User: My target is an Arm DNA-binding domain-containing protein from Ruegeria, and the sequence may be only one domain of it. I also have a nanobody to start from.
Target: MFKLAKRAVEGLSIEAKEYLVWDRDMRGFGLRLYPSNKKTYPVQYRAGRRTRRITIGQHGVLTVEEARTQAKQPLGDVARVGPFR
Starting nanobody: QVQLQESGGGLVQAGGSLRLSCAASGGDFSKLFLAWFRQAPGKAREFAAGITPNGDVTDYEDSVKGRFTISRDNAKNTMYLQMNSLKPEDTAVYYCAAVPLGSGEIGSEEYYYDYWGKGTQVTVSS

The predicted pose of the binder on its target:
């Protein structure tokens, strides 16, 4: 859908319900937007047959580029995650 | 239910331009994430361009970046794709697609989109 860069992260609107936008370039990396104006960086990956999702951090504490860098190293041996390759 | 209808496809020579339109009815257009997908002969349908509900954020597949411009006019319930410097490899059926903001997850794969037009053919001759 969108390449998550500073403009996209700061330009996506807050809505009545939370929603999640997955990064076009790094599969399994996303941005979650809360009605409260909080924005967090989830990472989704497979662990065996299960899909796992963790939160790397919050936008404002991390920049999107810092979060992207951390997403490359989530929990040691995490493989890239999206619905499928 | 949102209904989408593409128009503006046709035959054009390489180097030429076309403007596609996607008219929407039903639902709240201003709350839709919108995208253009395209399907070349013998290929899977793939993301080409996307735009946020308010129009402030756009994105493009690398092969069309700089040549295609997505836009929307919420007053007319219409999305556009301005296609410039067309190449034979741009030949495809072009689809408009939509997903409401409240659907939970949004991405570049076609399964994230709830509503689809029937497509419009674009053919670029050399």
């Amino acid at each position: 859908m969108f390449k998550l860069a500073k403009r996209a992260v700061e330009g996506l609107s807050i809505e009545a319900k939370e929603y999640l936008v997955w990064d076009r370039d790094m599969r399994g990396f996303g941005l979650r937007l809360y009605p409260s104006n909080k924005k967090t960086y989830p990472v989704q990956y497979r662990a065996g047959r299960r899909t796992r999702r963790i939160t790397i951090g919050q936008h404002g504490v991390l920049t999107v580029e810092e979060a992207r860098t951390q997403a490359k190293q989530p929990l040691g041996d995490v493989a890239r995650v999206g619905p499928f390759r | 239910q949102v209904q989408l209808q593409e128009s503006g496809g046709g035959l054009v020579q390489a180097g030429g331009s076309l403007r596609l339109s996607c008219a929407a009815s039903g639902g709240d257009f201003s709350k839709l994430f919108l995208a253009w997908f395209r399907q070349a002969p013998g290929k899977a349908r793939e993301f080409a361009a996307g735009i946020t509900p308010n129009g402030d954020v756009t994105d493009y597949e690398d092969s069309v970046k700089g040549r295609f411009t997505i836009s929307r006019d919420n007053a007319k319930n219409t999305m556009y794709l301005q296609m410039n410097s067309l190449k034979p490899e741009d030949t495809a059926v072009y689809y408009c697609a939509a997903v409401p903001l409240g659907s939970g997850e949004i991405g570049s794969e076609e399964y994230y989109y709830d509503y689809w037009g029937k497509g419009t053919q674009v053919t670029v001759s050399s």
How does this design sit, before any change is made?

Reply: Everything here is computed, not measured: the structures are modelled, and each outcome is a prediction drawn from a model's own judgement of the interface. Residues are numbered straight along each chain, not by an antibody scheme.

In the model, three parts of the nanobody meet the target. In CDR1, Lys31 forms a salt bridge with target Glu15, and Phe33 rests against target Phe2, Leu12 and Tyr19. In CDR2, Thr52 and Val57 touch Phe2, Val57 also reaches Ala8 and Gly11, and Asp59 forms a salt bridge with Arg24. In CDR3, Gly104 and Ile106 pair backbone to backbone with the target strand around Leu20 and Trp22. Glu105 forms a salt bridge with Arg53 and hydrogen-bonds to Trp22, while Tyr112 lies against Trp22. This design is the first template.

User: Start with CDR1. Does S30R gain or lose affinity for the target?

Reply: Neither; predicted affinity is about unchanged, so the template stays. Ser30 has no lasting contact with the target, and Arg30 finds none either. The new positive charge probably has no partner there. Phe33 loses its touch on target Leu12, with no visible penalty.

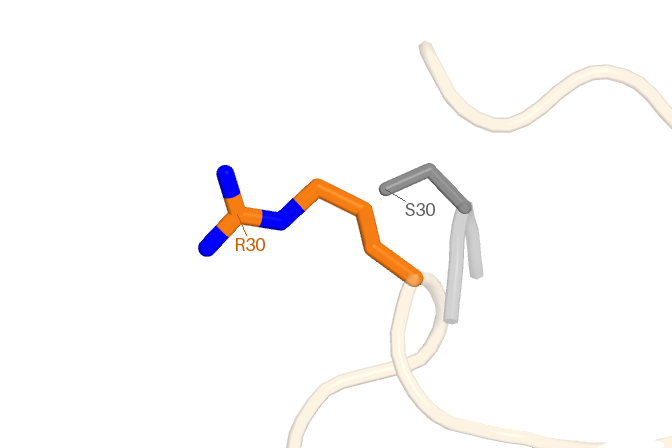
Close-up of S30R, with the old side chain in gray and the new one in orange; no target residue, which would be blue, is close enough to be drawn. The close-ups each come from a single predicted structure, whose polar contacts are dashed; the text goes by what most predictions agree on, which may be fewer bonds.

User: Next, F33Y, also in CDR1. Does it make a weaker binder?

Reply: Yes, a weaker binder by prediction, and the template is kept. Phe33 sits against target Phe2, Leu12 and Tyr19. With Tyr33 the model no longer settles on a reliable placement, so new contacts can't be read. A likely reason is that tyrosine brings a polar hydroxyl into a mostly greasy contact.

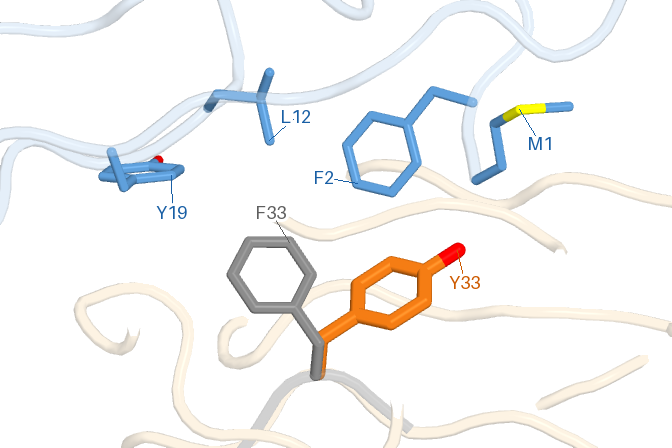
Close-up of F33Y with target residues Met1, Phe2, Leu12 and Tyr19.

User: Now two together, I51Y + S108R, one in CDR2 and one in CDR3. Favourable or unfavourable?

Reply: Unfavourable, with a large predicted loss; the template stands. Ile51 only grazes target Phe2, and Ser108 rests on target Met1. The variant has no trustworthy pose. Both new side chains are much bulkier, and Arg108 may also be repelled by target Arg24 nearby, but the pair can't be split.

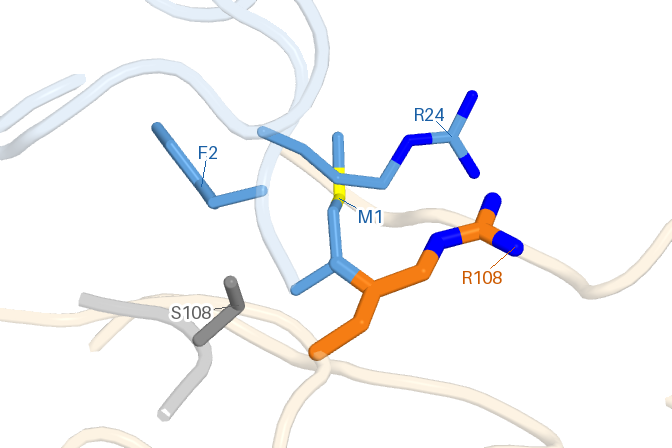
Close-up of S108R with target residues Met1, Phe2 and Arg24.

User: What about G104R + S108M, both in CDR3: is affinity gained or lost?

Reply: It is lost, plainly, in the prediction, so the template doesn't move. Gly104 pairs through its backbone with target Leu20, and Ser108 touches target Met1. The model can't place the variant with confidence. A large charged side chain at 104 may disturb that backbone pairing, though Met108 could share the blame.

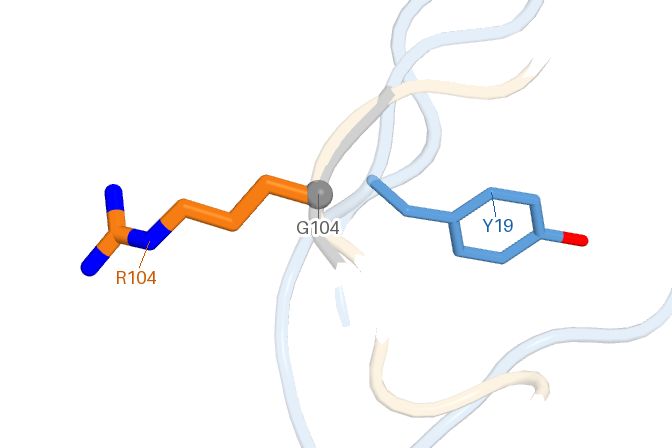
Close-up of G104R with target residue Tyr19.

User: Is the design a weaker binder with G50Y in CDR2?

Reply: Yes, and the predicted drop is large; the template is retained. Gly50 has only a slight contact with target Phe2. Once it is Tyr50, the complex has no dependable pose. The probable problem is size: a big ring now stands where there was no side chain at all.

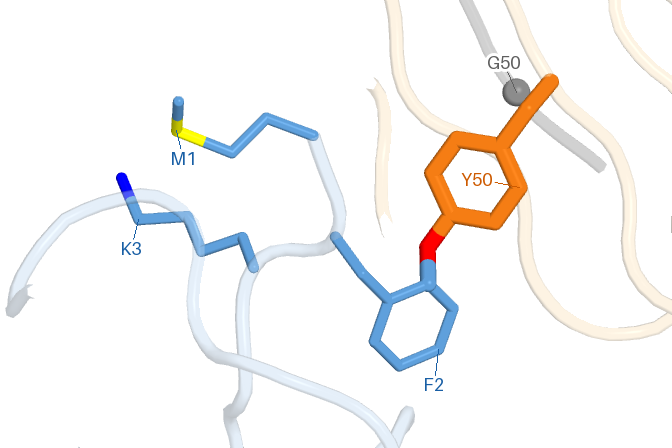
Close-up of G50Y with target residues Met1, Phe2 and Lys3.

User: Take T52I + E105N, in CDR2 and CDR3. Is the pair favourable for binding?

Reply: Neither favourable nor unfavourable; it is predicted to be about neutral, and the template remains. Thr52 touches target Phe2, whereas Ile52 lies on Gly11 and Leu12. Asn105 keeps the hydrogen bond to Trp22 but gives up Glu105's salt bridge with Arg53, as an uncharged side chain must. Elsewhere, Asp56 gains a backbone hydrogen bond to target Arg7, and Val57 moves onto Arg7, leaving Phe2 and Gly11. Gains and losses may simply offset each other.

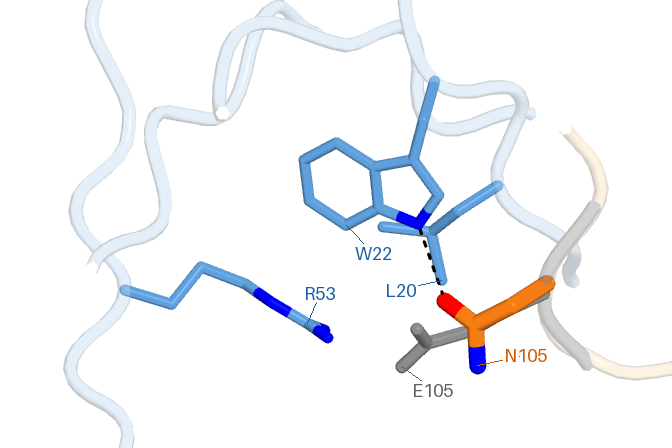
Close-up of E105N with target residues Leu20, Trp22 and Arg53.

User: And E105P by itself: does affinity for the target go up or down?

Reply: Down, a plain predicted loss, and the template is unchanged. Glu105 holds target Arg53 by a salt bridge and Trp22 by a hydrogen bond. Proline's side chain can do neither, which probably explains the loss; Asn105 at least kept the hydrogen bond. The variant's own pose is too uncertain to read.

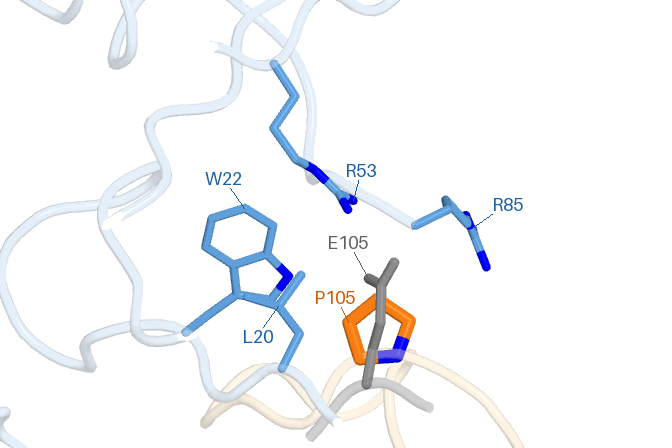
Close-up of E105P with target residues Leu20, Trp22, Arg53 and Arg85.

User: Would Y112T, near the end of CDR3, make this a weaker binder?

Reply: Yes, weaker, according to the prediction, so the template holds. Tyr112 lies against target Trp22, while Thr112 has no lasting contact with the target. The likely cost is the aromatic ring, whose broad face suits a tryptophan better than a small, partly polar side chain does.

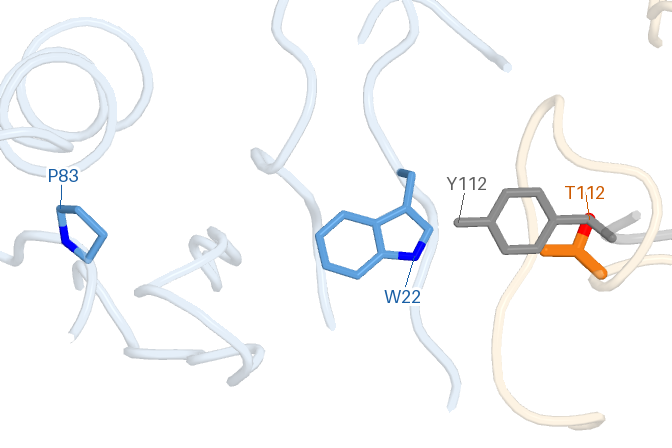
Close-up of Y112T with target residues Trp22 and Pro83.

User: Consider F33Y + Y113G, in CDR1 and CDR3. Favourable or not?

Reply: Unfavourable, and by a large predicted margin; the template carries on. Phe33 has its contacts with target Phe2, Leu12 and Tyr19, and Tyr113 just brushes Met1. No firm pose emerges for the variant. F33Y alone gave a smaller loss from the same template, so Gly113, which removes a whole side chain, probably adds to the harm.

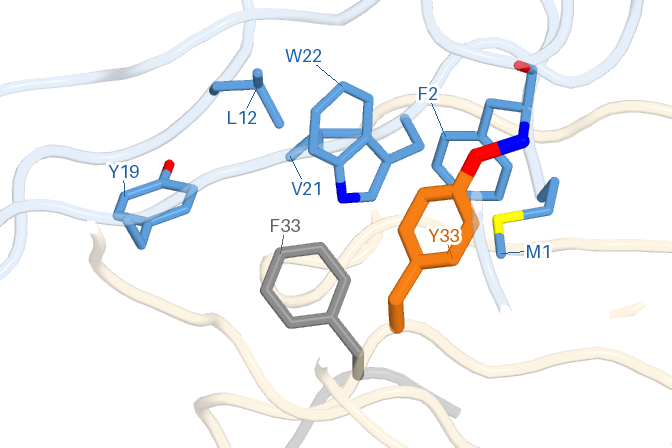
Close-up of F33Y with target residues Met1, Phe2, Leu12, Tyr19, Val21 and Trp22.

User: Then V57L + S108A, in CDR2 and CDR3. Does the pair gain or lose affinity?

Reply: It gains affinity in the prediction and becomes the new template. Val57 touches target Phe2, Ala8 and Gly11; Leu57 keeps all three and adds Arg7 and Leu12. At 108, Ser rests on Met1 and Ala rests on Arg24 instead. Leu101 lets go of Tyr19. The longer greasy side chain at 57 probably helps by covering more surface, but the two changes weren't separated.

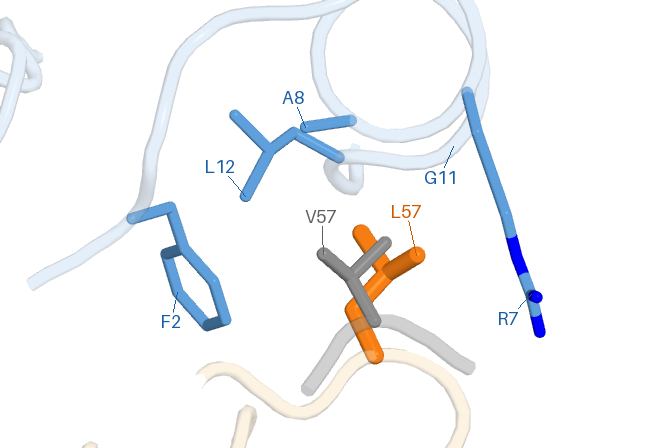
Close-up of V57L with target residues Phe2, Arg7, Ala8, Gly11 and Leu12.

User: On that new template, is L101G in CDR3 a step towards weaker binding?

Reply: Not weaker, just about equivalent by prediction, so the template stays with Leu101. In this template Leu101 touches only target Glu15, and Gly101 merely skims Tyr19. With so little contact at stake, there may be little to lose.

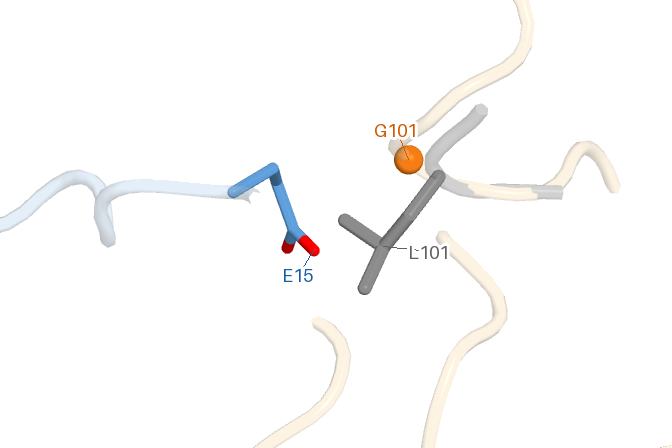
Close-up of L101G with target residue Glu15.

User: Back to CDR1 with F33V. Favourable or unfavourable?

Reply: Favourable, with a plain predicted gain, and F33V joins the template. Phe33 rests on target Met1 and Phe2 here; Val33 keeps only Met1. Other contacts shift: Asp56 gains a backbone hydrogen bond to Arg7, Leu101 regains Tyr19 and Glu105 also lies against Trp22. In exchange, Leu57 leaves Phe2, and Gly107 loses a backbone pairing with Met1. A smaller side chain that is still greasy may let the neighbours settle better.

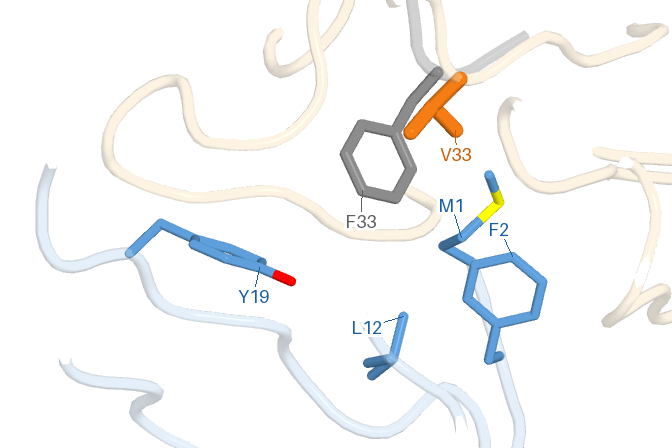
Close-up of F33V with target residues Met1, Phe2, Leu12 and Tyr19.

User: Try L101I + Y113R, both in CDR3. Is affinity gained or lost?

Reply: Lost, and the predicted loss is large; the template is kept. Leu101 now touches target Glu15 and Tyr19, while Tyr113 has no lasting contact. The variant has no reliable pose. Isoleucine is about as large and greasy as leucine, so the contacts don't explain so big a drop, and neither change can be singled out.

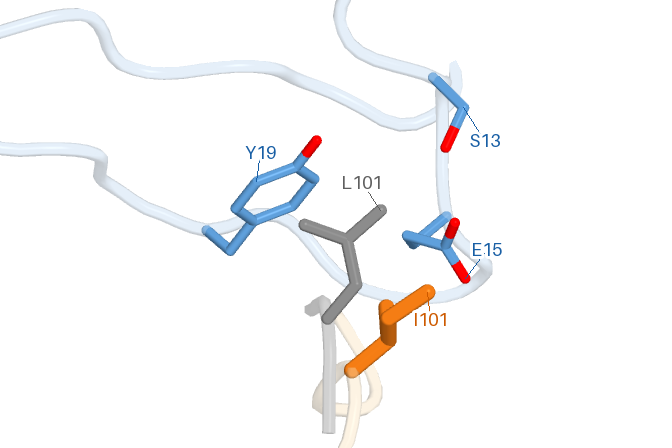
Close-up of L101I, with the variant laid onto the earlier design's pose, and target residues Ser13, Glu15 and Tyr19.

User: What if 101 becomes histidine, L101H alone? A weaker binder?

Reply: Yes, far weaker in the prediction, and the template is untouched. Leu101's contacts with target Glu15 and Tyr19 can't be traced in the variant, whose placement is unreliable. Histidine is more polar, and probably a poor stand-in for leucine's greasy contact. Gly101 was tolerated, but in a template where Leu101 had less to lose.

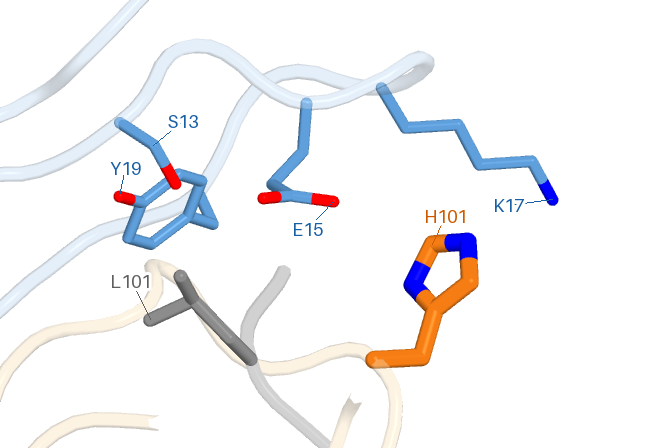
Close-up of L101H, with the variant laid onto the earlier design's pose, and target residues Ser13, Glu15, Lys17 and Tyr19.

User: How about T52V + Y112D, in CDR2 and CDR3: good or bad for binding?

Reply: Unfavourable, with a large predicted loss, so the template remains. Thr52 has only a light contact with target Leu12 here, but Tyr112 both lies against Trp22 and hydrogen-bonds to it. The model offers no clear pose for the variant. Aspartate has no ring to offer Trp22, which agrees with the loss from Y112T, though Val52's share is unknown.

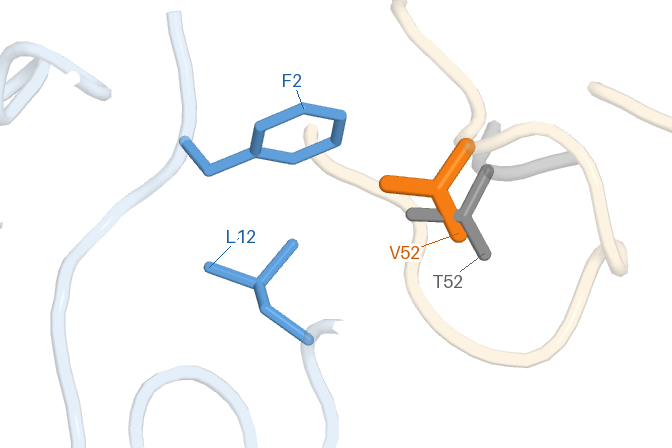
Close-up of T52V with target residues Phe2 and Leu12.

User: And D56L + L101H, in CDR2 and CDR3: up or down in affinity?

Reply: Well down, by prediction; the template stays. Asp56 hydrogen-bonds to target Arg7 through its backbone, and Leu101 touches Glu15 and Tyr19. The variant's contacts can't be read with any confidence. L101H alone already gave a large loss, so polar His101 is probably much of the trouble, and Leu56's effect stays hidden.

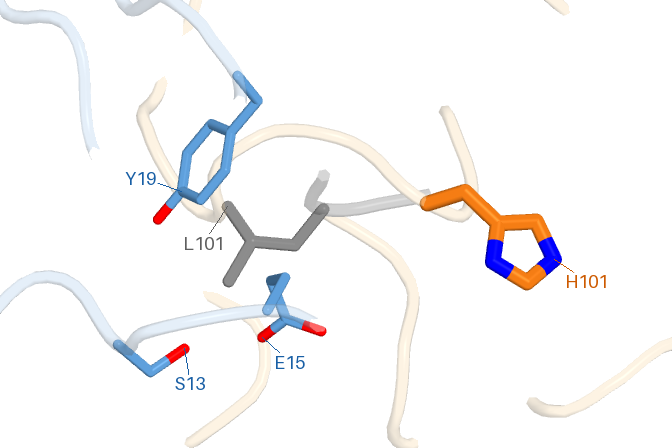
Close-up of L101H, with the variant laid onto the earlier design's pose, and target residues Ser13, Glu15 and Tyr19.

User: Does Y111K, in CDR3, make the template a weaker binder?

Reply: Not weaker; stronger, in fact, by prediction, so Lys111 is carried forward. Neither Tyr111 nor Lys111 has a lasting contact with the target, so the contacts don't explain the gain.

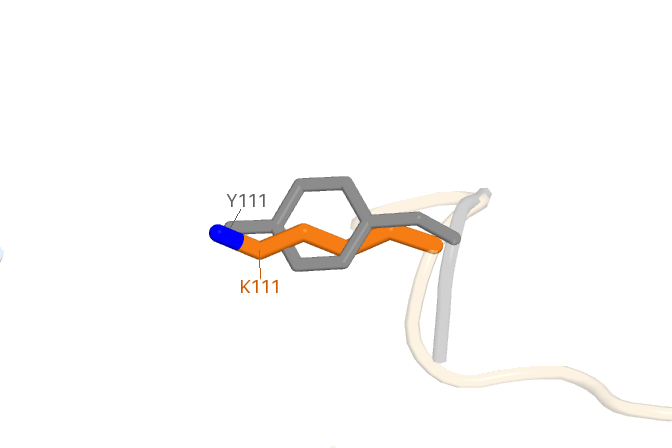
Close-up of Y111K; no target residue is close enough to be drawn.

User: Which design is best overall, then, and how does it sit?

Reply: The best is the starting nanobody with F33V + V57L + S108A + Y111K, predicted to bind far better than the start.
Final nanobody: QVQLQESGGGLVQAGGSLRLSCAASGGDFSKLVLAWFRQAPGKAREFAAGITPNGDLTDYEDSVKGRFTISRDNAKNTMYLQMNSLKPEDTAVYYCAAVPLGSGEIGAEEKYYDYWGKGTQVTVSS
Its modelled interface is confident. Val33 touches target Met1, and Leu57 covers Arg7, Ala8, Gly11 and Leu12. Asp59 forms a salt bridge with Arg24, and Asp62 forms one with Lys3. In CDR3, Gly104 and Ile106 keep their backbone pairing with the strand, Glu105 holds Arg53 and Trp22, Ala108 rests on Met1 and Arg24, and Tyr112 stays on Trp22.

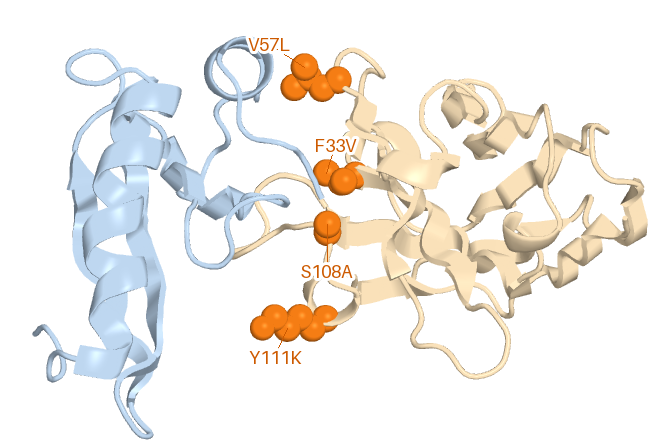
The whole final complex, target in pale blue and binder in pale orange, with the side chains that differ from the start shown as orange spheres.

User: So what does this target want from a binder?

Reply: The predictions favor greasy side chains over the target's helix, acids facing its basic residues, and a CDR3 that pairs with its strand.

At 33, a small greasy side chain is favored: valine improves on phenylalanine, while tyrosine does worse. At 57, leucine looks better than valine, though it arrived together with S108A. Position 108 seems to suit something small, since arginine and methionine there appeared only in losing pairs.

At 105, an acid that can reach Arg53 and Trp22 is the safe choice. Proline costs affinity; asparagine was neutral, but only alongside T52I. Asp59 and Asp62 play a similar part opposite Arg24 and Lys3, though neither was varied. At 112, keep an aromatic ring for Trp22, because threonine loses and aspartate lost in a pair.

At 101, leucine is the sound choice. Histidine is strongly disfavored, glycine was neutral in an earlier template, and isoleucine is unresolved because it came with Y113R. Leave the glycines at 50 and 104 alone: tyrosine at 50 is costly, and arginine at 104 appeared in a losing pair. Tyr113 is also best kept, as both pairs that replaced it lost heavily.

Lysine at 111 is favored too, but without a visible contact to explain it, it is a result to note rather than a rule to extend.